The binding site on this Pseudomonas DUF4326 domain-containing protein poses a problem of mixed chemistry. Aromatic and aliphatic side chains on its helices lie beside a loop that offers backbone polar groups and charges of both signs. An antibody Fv must cover the greasy surface while compensating the polar groups it takes out of water. All structures and outcomes here are computed, plausible but untested by experiment.

Target: MVTSVVNIHKKERCDIYIGRTKDDPMHFGNPYSLGKSAITSLSRPDRYTCLLAFHDWITGRADINVEPERRAWIWDNLDLLKGKKLGCFCHPLVCHGDIYRVLLGEITLEEVLDPIRPKPKAPEPDQVCLF

Starting Fv: VH: EVQLVESGGGLIQPGGSLRLSCAASGLTFSDNDMSWVRQAPGKGLEWVSVIDLSGDTSYADSVKGRFTISRDNSKNTLYLQMNSLRAEDTAVYYCARLGVYDSSWGQGTLVTVSS VL: DIQMTQSPSSLSASVGDRVTITCQASQDVYIPLNWYQQKPGKAPKLLIYDATNLQTGVPSRFSGSGSGTDFTFTISSLQPEDIATYYCQQSYNQPWTFGQGTRLEIK

Folding the sequences together gives this model.
């Protein structure tokens, strides 16, 4: 059984809501948010950077003091997501639910991130023959 | 291409102080957590310290109270202030970014603590 | 602190051999377990992240498996350029800790 992400704004049914909630401090929500020109530690300017930050946060590589108890709780409860329809607001856009699918070993990080990777600025050639 | 270049290593007596620098290029420095990792000659790797985007820091127990990590985002530079140096601090010190897609390491700078 | 214990500390193998290195954590680290290669005189290079995932550009002869406390790193067919020291490293919890390393030599 494969874990999937569904968009609850489109009235798709989900098994587990994975967004933030104010009622329970222990949830599967992404601590990062998209922000225009944001410079805060939890804001990211695009979806690629936001999801990479989420992956690096959940795997202990970044943002050492961001919700450490909830991070540990997510790991203790990650198996609850296996085979479930995870509810978010972003589908069909990739979201942190797809990072959970990476952690469950169902898809690769490259499969989630490479399609949305910002295009690098092309270097200017010096003198290149372009025939 | 990300480049990390360490400097400031050298020979120092026990009890002395030294400040390491790491110049970064090819990245948005202020958007990256930065770490120091060291390797004593002929020995394994040891994580030393990390500083995150907000300036929060963490240290290995072996260096707490003696070393201070800091950053200057306007100069794209990471620092390690090392005080009360001991012989066991002798190592190559690497500046590193330990993210998955953004994993990168400098070539290291040698610190030798000897009388 | 989470201690990481690698085995063996060194080994010698022939080109084409299958090489296996193990890493044991003193407590559950779930998936965030990485494998680094360090060639003489060079900085470490990340080969495998999150126990099983190959980093971009790393040859497919390298692989990793395991979760929790017991992890395995494998080179399916040893090549001359694989002479290096290999380290496991857990990133689950600070302080981030490395195994003591496994020195690999070619016979």
């Amino acid at each position: 059984m494969v874990t999937s992400v569904v968009n609850i704004h489109k009235k798709e049914r989900c098994d587990i809501y994975i967004g933030r909630t104010k009622d329970d401090p222990m949830h599967f929500g992404n601590p990062y948010s998209l922000g225009k020109s944001a410079i805060t530690s939890l804001s990211r300017p695009d979806r690629y950077t936001c999801l990479l930050a989420f992956h690096d946060w959940i795997t202990g590589r970044a943002d050492i003091n961001v919700e450490p108890e909830r991070r540990a709780w997510i790991w203790d409860n990650l198996d609850l997501l296996k085979g479930k329809k995870l509810g978010c607001f972003c589908h069909p856009l990739v979201c942190h639910g797809d990072i959970y699918r990476v952690l469950l070993g169902e898809i690769t990080l490259e499969e989630v991130l490479d399609p949305i990777r910002p295009k690098p600025k092309a270097p200017e050639p010096d003198q290149v023959c372009l025939f | 291409e990300v480049q990390l270049v360490e400097s400031g290593g050298g020979l120092i007596q026990p009890g002395g102080s030294l400040r390491l620098s790491c110049a970064a290029s090819g990245l948005t420095f202020s958007d990256n957590d930065m770490s120091w990792v060291r390797q004593a000659p002929g020995k394994g790797l040891e994580w030393v310290s990390v500083i995150d985007l907000s300036g929060d820091t963490s240290y290995a127990d072996s260096v707490k109270g003696r070393f201070t990590i800091s950053r200057d985002n306007s100069k794209n530079t990471l620092y390690l202030q090392m005080n009360s140096l001991r012989a066991e601090d002798t190592a190559v010190y690497y500046c590193a970014r330990l993210g998955v897609y953004d994993s990168s390491w400098g070539q290291g700078t040698l610190v030798t603590v000897s009388s | 602190d989470i201690q990481m214990t690698q085995s063996p500390s060194s080994l010698s193998a022939s080109v084409g051999d299958r090489v296996t290195i193990t890493c044991q954590a003193s407590q559950d680290v779930y998936i965030p377990l990485n494998w680094y290669q360090q060639k003489p005189g060079k900085a470490p290079k990340l080969l495998i992240y999150d126990a099983t995932n190959l980093q971009t550009g790393v040859p497919s002869r390298f692989s990793g498996s395991g979760s929790g406390t017991d992890f395995t790193f494998t080179i399916s067919s040893l090549q001359p350029e694989d002479i290096a020291t290999y380290y496991c490293q857990q990133s689950y919890n600070q302080p981030w800790t490395f195994g003591q390393g496994t020195r690999l030599e070619i016979k």

Residues are numbered sequentially along each chain.

## Mutant 1: Two serines

The edits are heavy-chain S58->T + light-chain S91->F. S58 has no steady contact, while S91 hydrogen-bonds to the backbone of target T59. This mutant likely ranks far below the running best, the starting design, as a binder. The model cannot place it with confidence. Phenylalanine removes a hydroxyl and adds bulk beside the target backbone, a plausible cause, though neither edit is isolated.

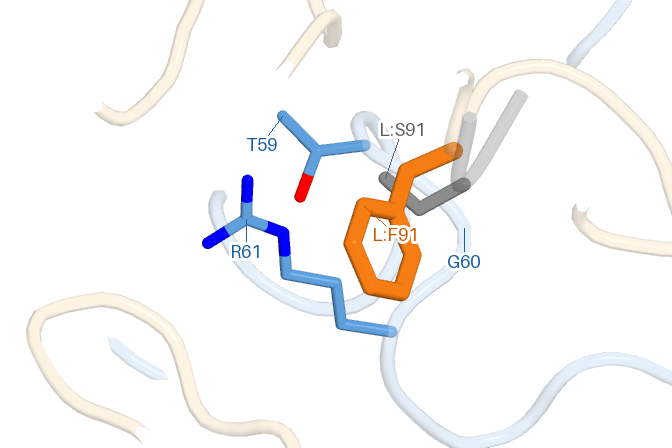
Light-chain S91->F near target T59, G60 and R61, with old side chains gray, new ones orange and target residues blue. In every panel, a dashed line is a polar contact in that particular model; the text follows the consensus of the predictions, so the two can differ.

## Mutant 2: Moving a carboxylate

In heavy-chain D56->S + T57->D, the original aspartate grazes target N65 and the threonine has no regular partner. Predicted binding persists essentially unchanged, and the running best stays. S56 now hydrogen-bonds to N65, which D57 brushes. A bond at the rim may gain little over the water it replaces.

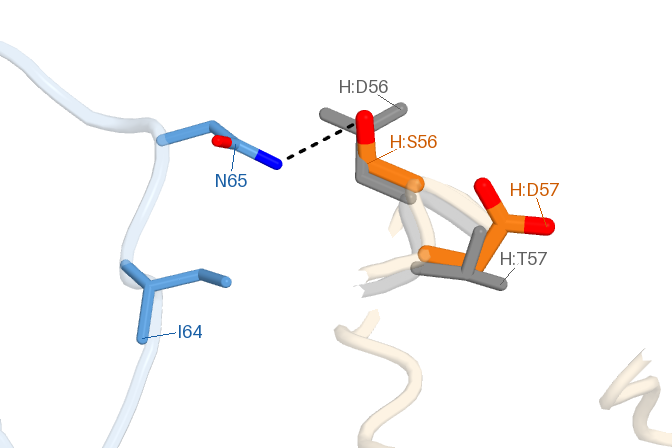
Heavy-chain D56->S + T57->D beside target I64 and N65.

## Mutant 3: A leucine and a proline

Heavy-chain L53->F + light-chain P32->V replaces a leucine resting on target S41 and a proline set against target T59 and W75. The complex is predicted to form far less readily, and no reliable pose emerges. Proline both restrains its loop and offers a compact ring for packing, which valine may fail to reproduce. The larger side chain at 53 could also contribute.

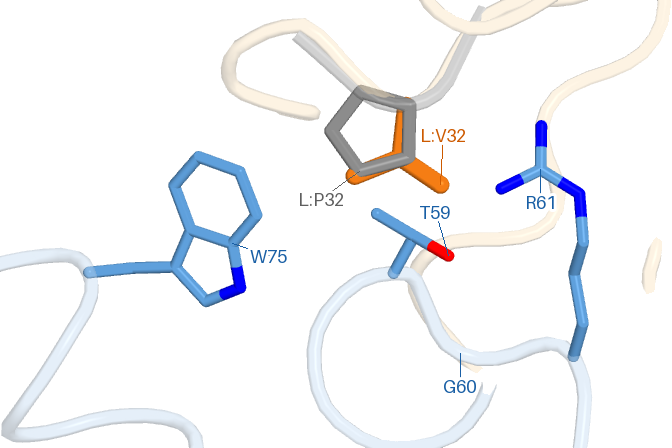
Light-chain P32->V, overlaid on the running best's pose, with target T59, G60, R61 and W75.

## Mutant 4: Framework and loop

Light-chain Y49->K + Q94->M alters a framework tyrosine lying against target L109 and a glutamine touching target I64. In the model, this mutant may well bind far less tightly than the running best. Its placement is uncertain. Methionine should suit an isoleucine neighbour, so a charged lysine facing leucine seems the likelier liability.

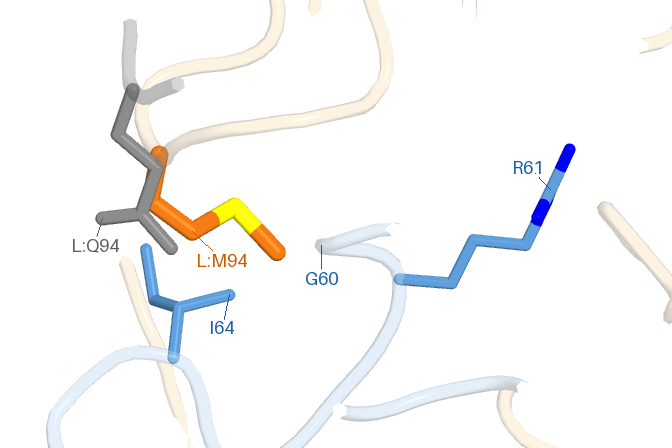
Light-chain Q94->M near target G60, R61 and I64.

## Mutant 5: Two phenylalanines

Light-chain Y49->F + S91->F changes the ring that meets target L109 and the serine bonded to the target T59 backbone. If we introduce both, we expect much looser binding. No dependable pose is found. Phenylalanine preserves the ring at 49, so suspicion falls on S91->F, shared with mutant 1.

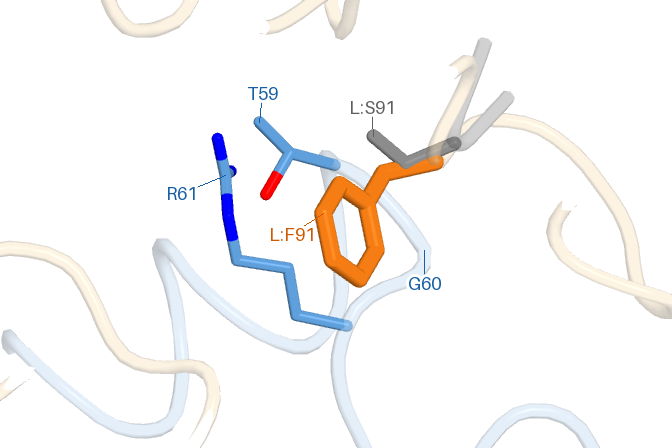
Light-chain S91->F with target T59, G60 and R61.

## Mutant 6: Charges in CDR-L1

The edits are light-chain Y30->E + P32->K. Both original residues lean on target W75, while Y30 also hydrogen-bonds to target D76 and P32 touches target T59. Predicted binding after these edits is far weaker, with no settled arrangement of the partners. Flexible, charged side chains probably cover the tryptophan poorly, and glutamate may repel D76.

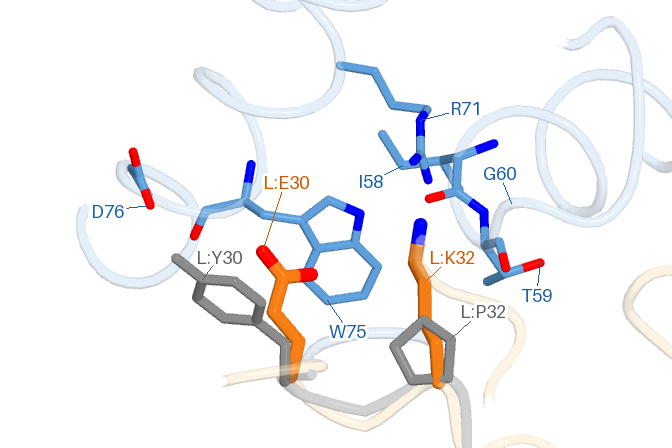
Light-chain Y30->E + P32->K, overlaid on the running best's pose, with target I58, T59, G60, R71, W75 and D76.

## Mutant 7: Rearranging charge

In heavy-chain D33->K + L98->D, the leucine only skims target R61. D33 touches target A62 and hydrogen-bonds to the backbone of target D63, close to that residue's like charge. The mutant likely ranks alongside the running best as a binder and is not kept.

K33 retains the A62 contact and forms a salt bridge with target D56, while D98 still only skims R61. Heavy-chain Y101 gains hydrogen bonds to target D114 and R117, and heavy-chain D102 pairs with R117. However, heavy-chain V100 leaves target H55, and light-chain W96 leaves target G60 and I64. The polar gains may simply offset the lost packing.

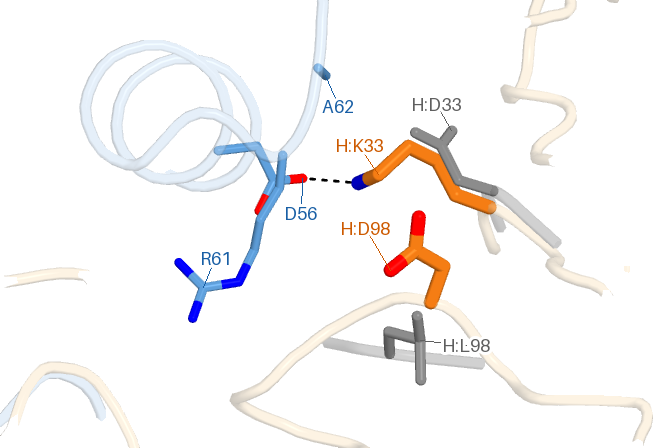
Heavy-chain D33->K + L98->D with target D56, R61 and A62, the old binder overlaid on the new pose.

## Mutant 8: An amide and an imidazole

Heavy-chain D33->Q + L53->H replaces the aspartate beside target A62 and D63 and the leucine on target S41. This mutant is predicted to bind about as tightly as the running best, which stays. The pose differs, with Q33 against target D114 and H53 just reaching target P115. The tie therefore says little about how either side chain suits the original site.

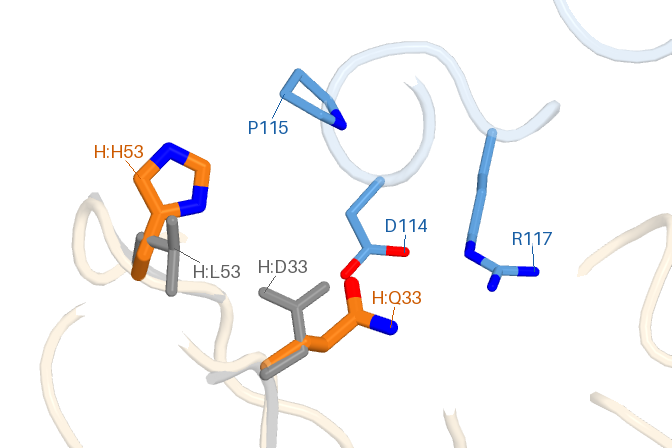
Heavy-chain D33->Q + L53->H with target D114, P115 and R117, the old binder overlaid on the new pose.

## Mutant 9: At the periphery

In heavy-chain T57->V + light-chain N93->Y, the threonine has no lasting contact and the asparagine glances off target R71. The complex is expected to form far less readily, and the model finds no trustworthy pose. These slight original contacts do not explain so large an effect.

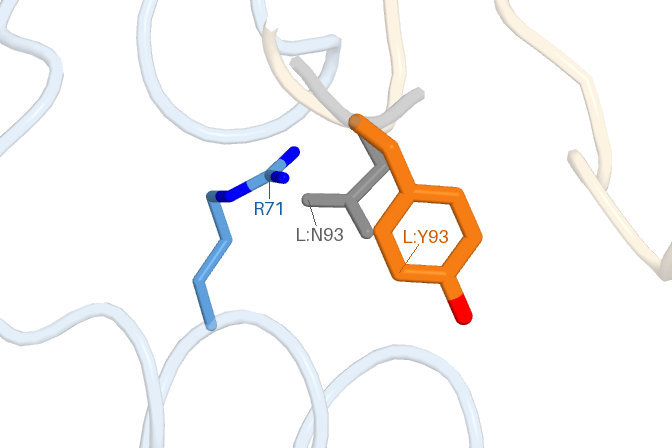
Light-chain N93->Y, overlaid on the running best's pose, near target R71.

## Mutant 10: Two hydroxyl groups

Heavy-chain Y101->F + light-chain S91->D involves both CDR3 loops. Y101 nestles among target Y48, L52, L109, E110 and L113 and hydrogen-bonds to the E110 backbone, while S91 bonds to the target T59 backbone. In prediction, this mutant may well bind far less tightly than the running best. Its pose is unresolved. Each edit removes a hydrogen-bond donor, and aspartate adds a charge that may be costly to bury, so either could be responsible.

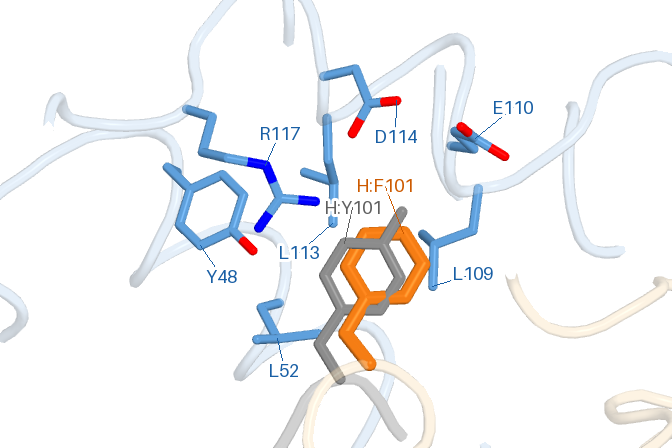
Heavy-chain Y101->F among target Y48, L52, L109, E110, L113, D114 and R117.

## Mutant 11: Around a histidine and an arginine

The edits are heavy-chain V100->L + light-chain D50->N. V100 sits against target H55 and R61, and D50 hydrogen-bonds to the former and forms a salt bridge with the latter. If we introduce the pair, the model anticipates much looser binding. It offers no convincing pose. Leucine may crowd this spot, or asparagine may partner H55 less well, but the effects cannot be separated.

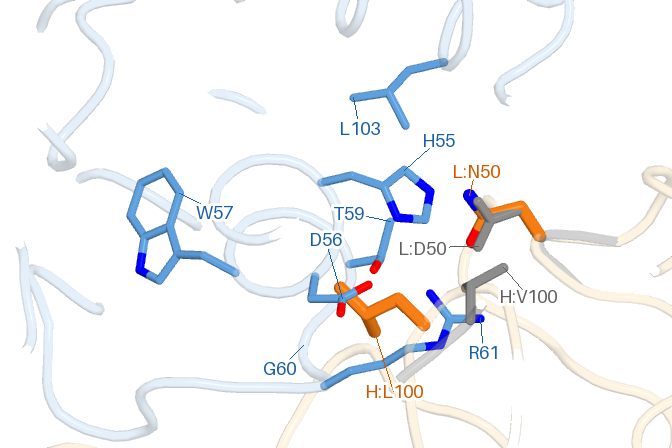
Heavy-chain V100->L + light-chain D50->N, overlaid on the running best's pose, with target H55, D56, W57, T59, G60, R61 and L103.

## Mutant 12: A valine and a tyrosine

Heavy-chain V50->L + Y101->Q changes a valine with no consistent contact and the tyrosine lodged among target L52, L109 and L113. Computed binding after these edits is far weaker, and the placement is again doubtful. Glutamine can donate a hydrogen bond but lacks a broad nonpolar face. Together with mutant 10, this suggests that both ring and hydroxyl matter, although each mutant carries another edit.

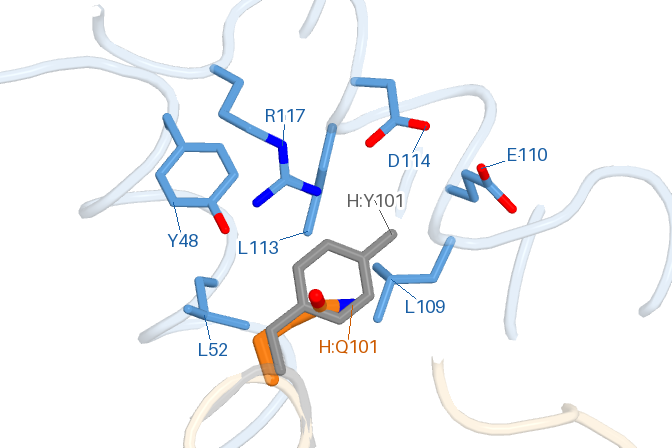
Heavy-chain Y101->Q among target Y48, L52, L109, E110, L113, D114 and R117.

## Mutant 13: Acids to amides

Heavy-chain D33->Q + D52->Q replaces two carboxylates near that of target D63. D33 also touches target A62 and bonds to the D63 backbone. The mutant likely ranks above the running best as a binder, and both edits are carried forward.

Q33 keeps the A62 contact and hydrogen-bonds to the target R61 backbone, while Q52 bonds to the D63 backbone. Light-chain Y92 gains packing against target R71, though light-chain I31 and W96 lose target L103 and I64, respectively. Neutral amides probably relieve repulsion while still satisfying the backbone. D33->Q gave no gain in mutant 8, so the credit belongs to the pair.

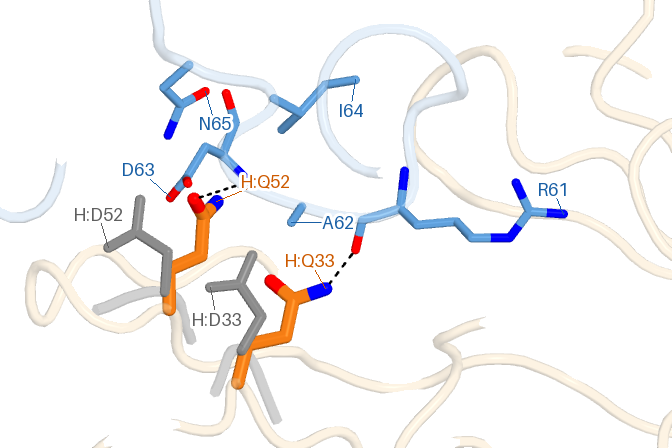
Heavy-chain D33->Q + D52->Q beside target R61, A62, D63, I64 and N65.

## Mutant 14: Trimming side chains

In light-chain N34->G + Y49->F, the asparagine hydrogen-bonds to target R61 and the tyrosine lies against target L109. Relative to the running best, predicted binding improves, and both edits are kept.

G34 scarcely reaches R61, while F49 contacts target H55 as well as L109. The heavy-chain L98 backbone now bonds to R61, heavy-chain Y101 packs against target L52, and heavy-chain Q33 takes over the target D63 backbone bond from Q52. Light-chain D50 loses its salt bridge to R61, and light-chain Y92 its packing against target R71. Glycine may give R61 room to settle among other partners, while phenylalanine suits the nonpolar surface, but neither edit is isolated. The retention of F49 also strengthens the case against S91->F in mutant 5.

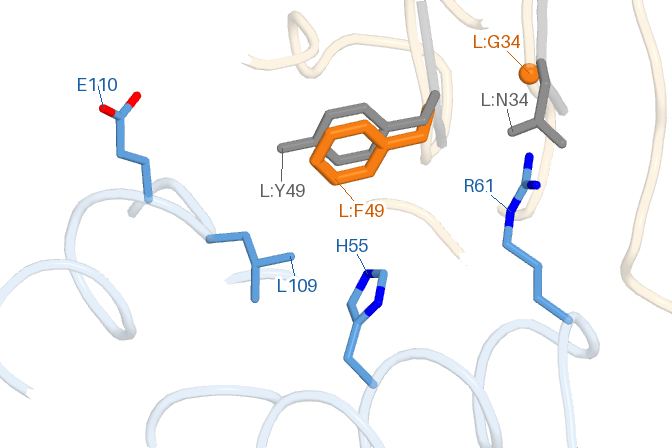
Light-chain N34->G + Y49->F with target H55, R61, L109 and E110.

## What the site asks of a binder

The best design overall combines heavy-chain D33->Q + D52->Q with light-chain N34->G + Y49->F. It has a confidently modelled interface and is predicted to bind far better than the start.

Final Fv: VH: EVQLVESGGGLIQPGGSLRLSCAASGLTFSDNQMSWVRQAPGKGLEWVSVIQLSGDTSYADSVKGRFTISRDNSKNTLYLQMNSLRAEDTAVYYCARLGVYDSSWGQGTLVTVSS VL: DIQMTQSPSSLSASVGDRVTITCQASQDVYIPLGWYQQKPGKAPKLLIFDATNLQTGVPSRFSGSGSGTDFTFTISSLQPEDIATYYCQQSYNQPWTFGQGTRLEIK

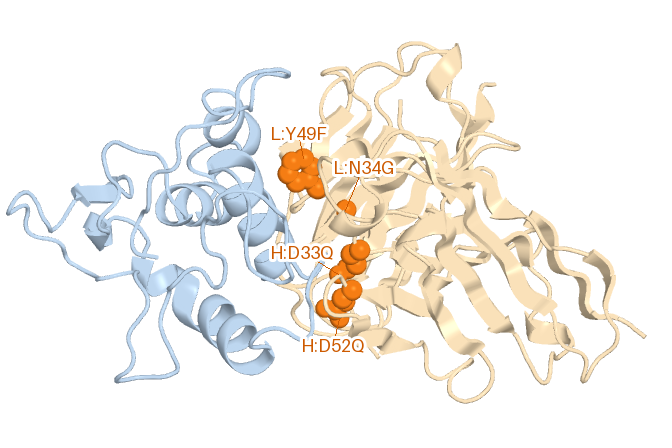
The final complex, with the target pale blue, the binder pale orange and side chains that differ from the start as orange spheres.

On the helices, the predictions favor rings and compact nonpolar groups. Heavy-chain Y101 covers target L52, L109 and L113 and bonds to the E110 backbone. Light-chain Y30, I31, P32 and Y92 surround target W75, while heavy-chain V100 and light-chain F49 and D50 meet target H55.

Along the target's T59 to I64 stretch, they favor neutral hydrogen-bonding groups: a small hydroxyl at light-chain 91, tryptophan at light-chain 96, and amides at heavy-chain 33 and 52. Target R61 appears well served without a salt bridge, bonding to light-chain Y36 and Q89 and the heavy-chain L98 backbone, with glycine at light-chain 34 leaving space.

Because every edit came in a pair, the cautions are inferences. The predictions argue against clustering acids near target D63, placing charges against target W75 or L109, putting bulk or charge at light-chain 91, and replacing light-chain P32 or heavy-chain Y101.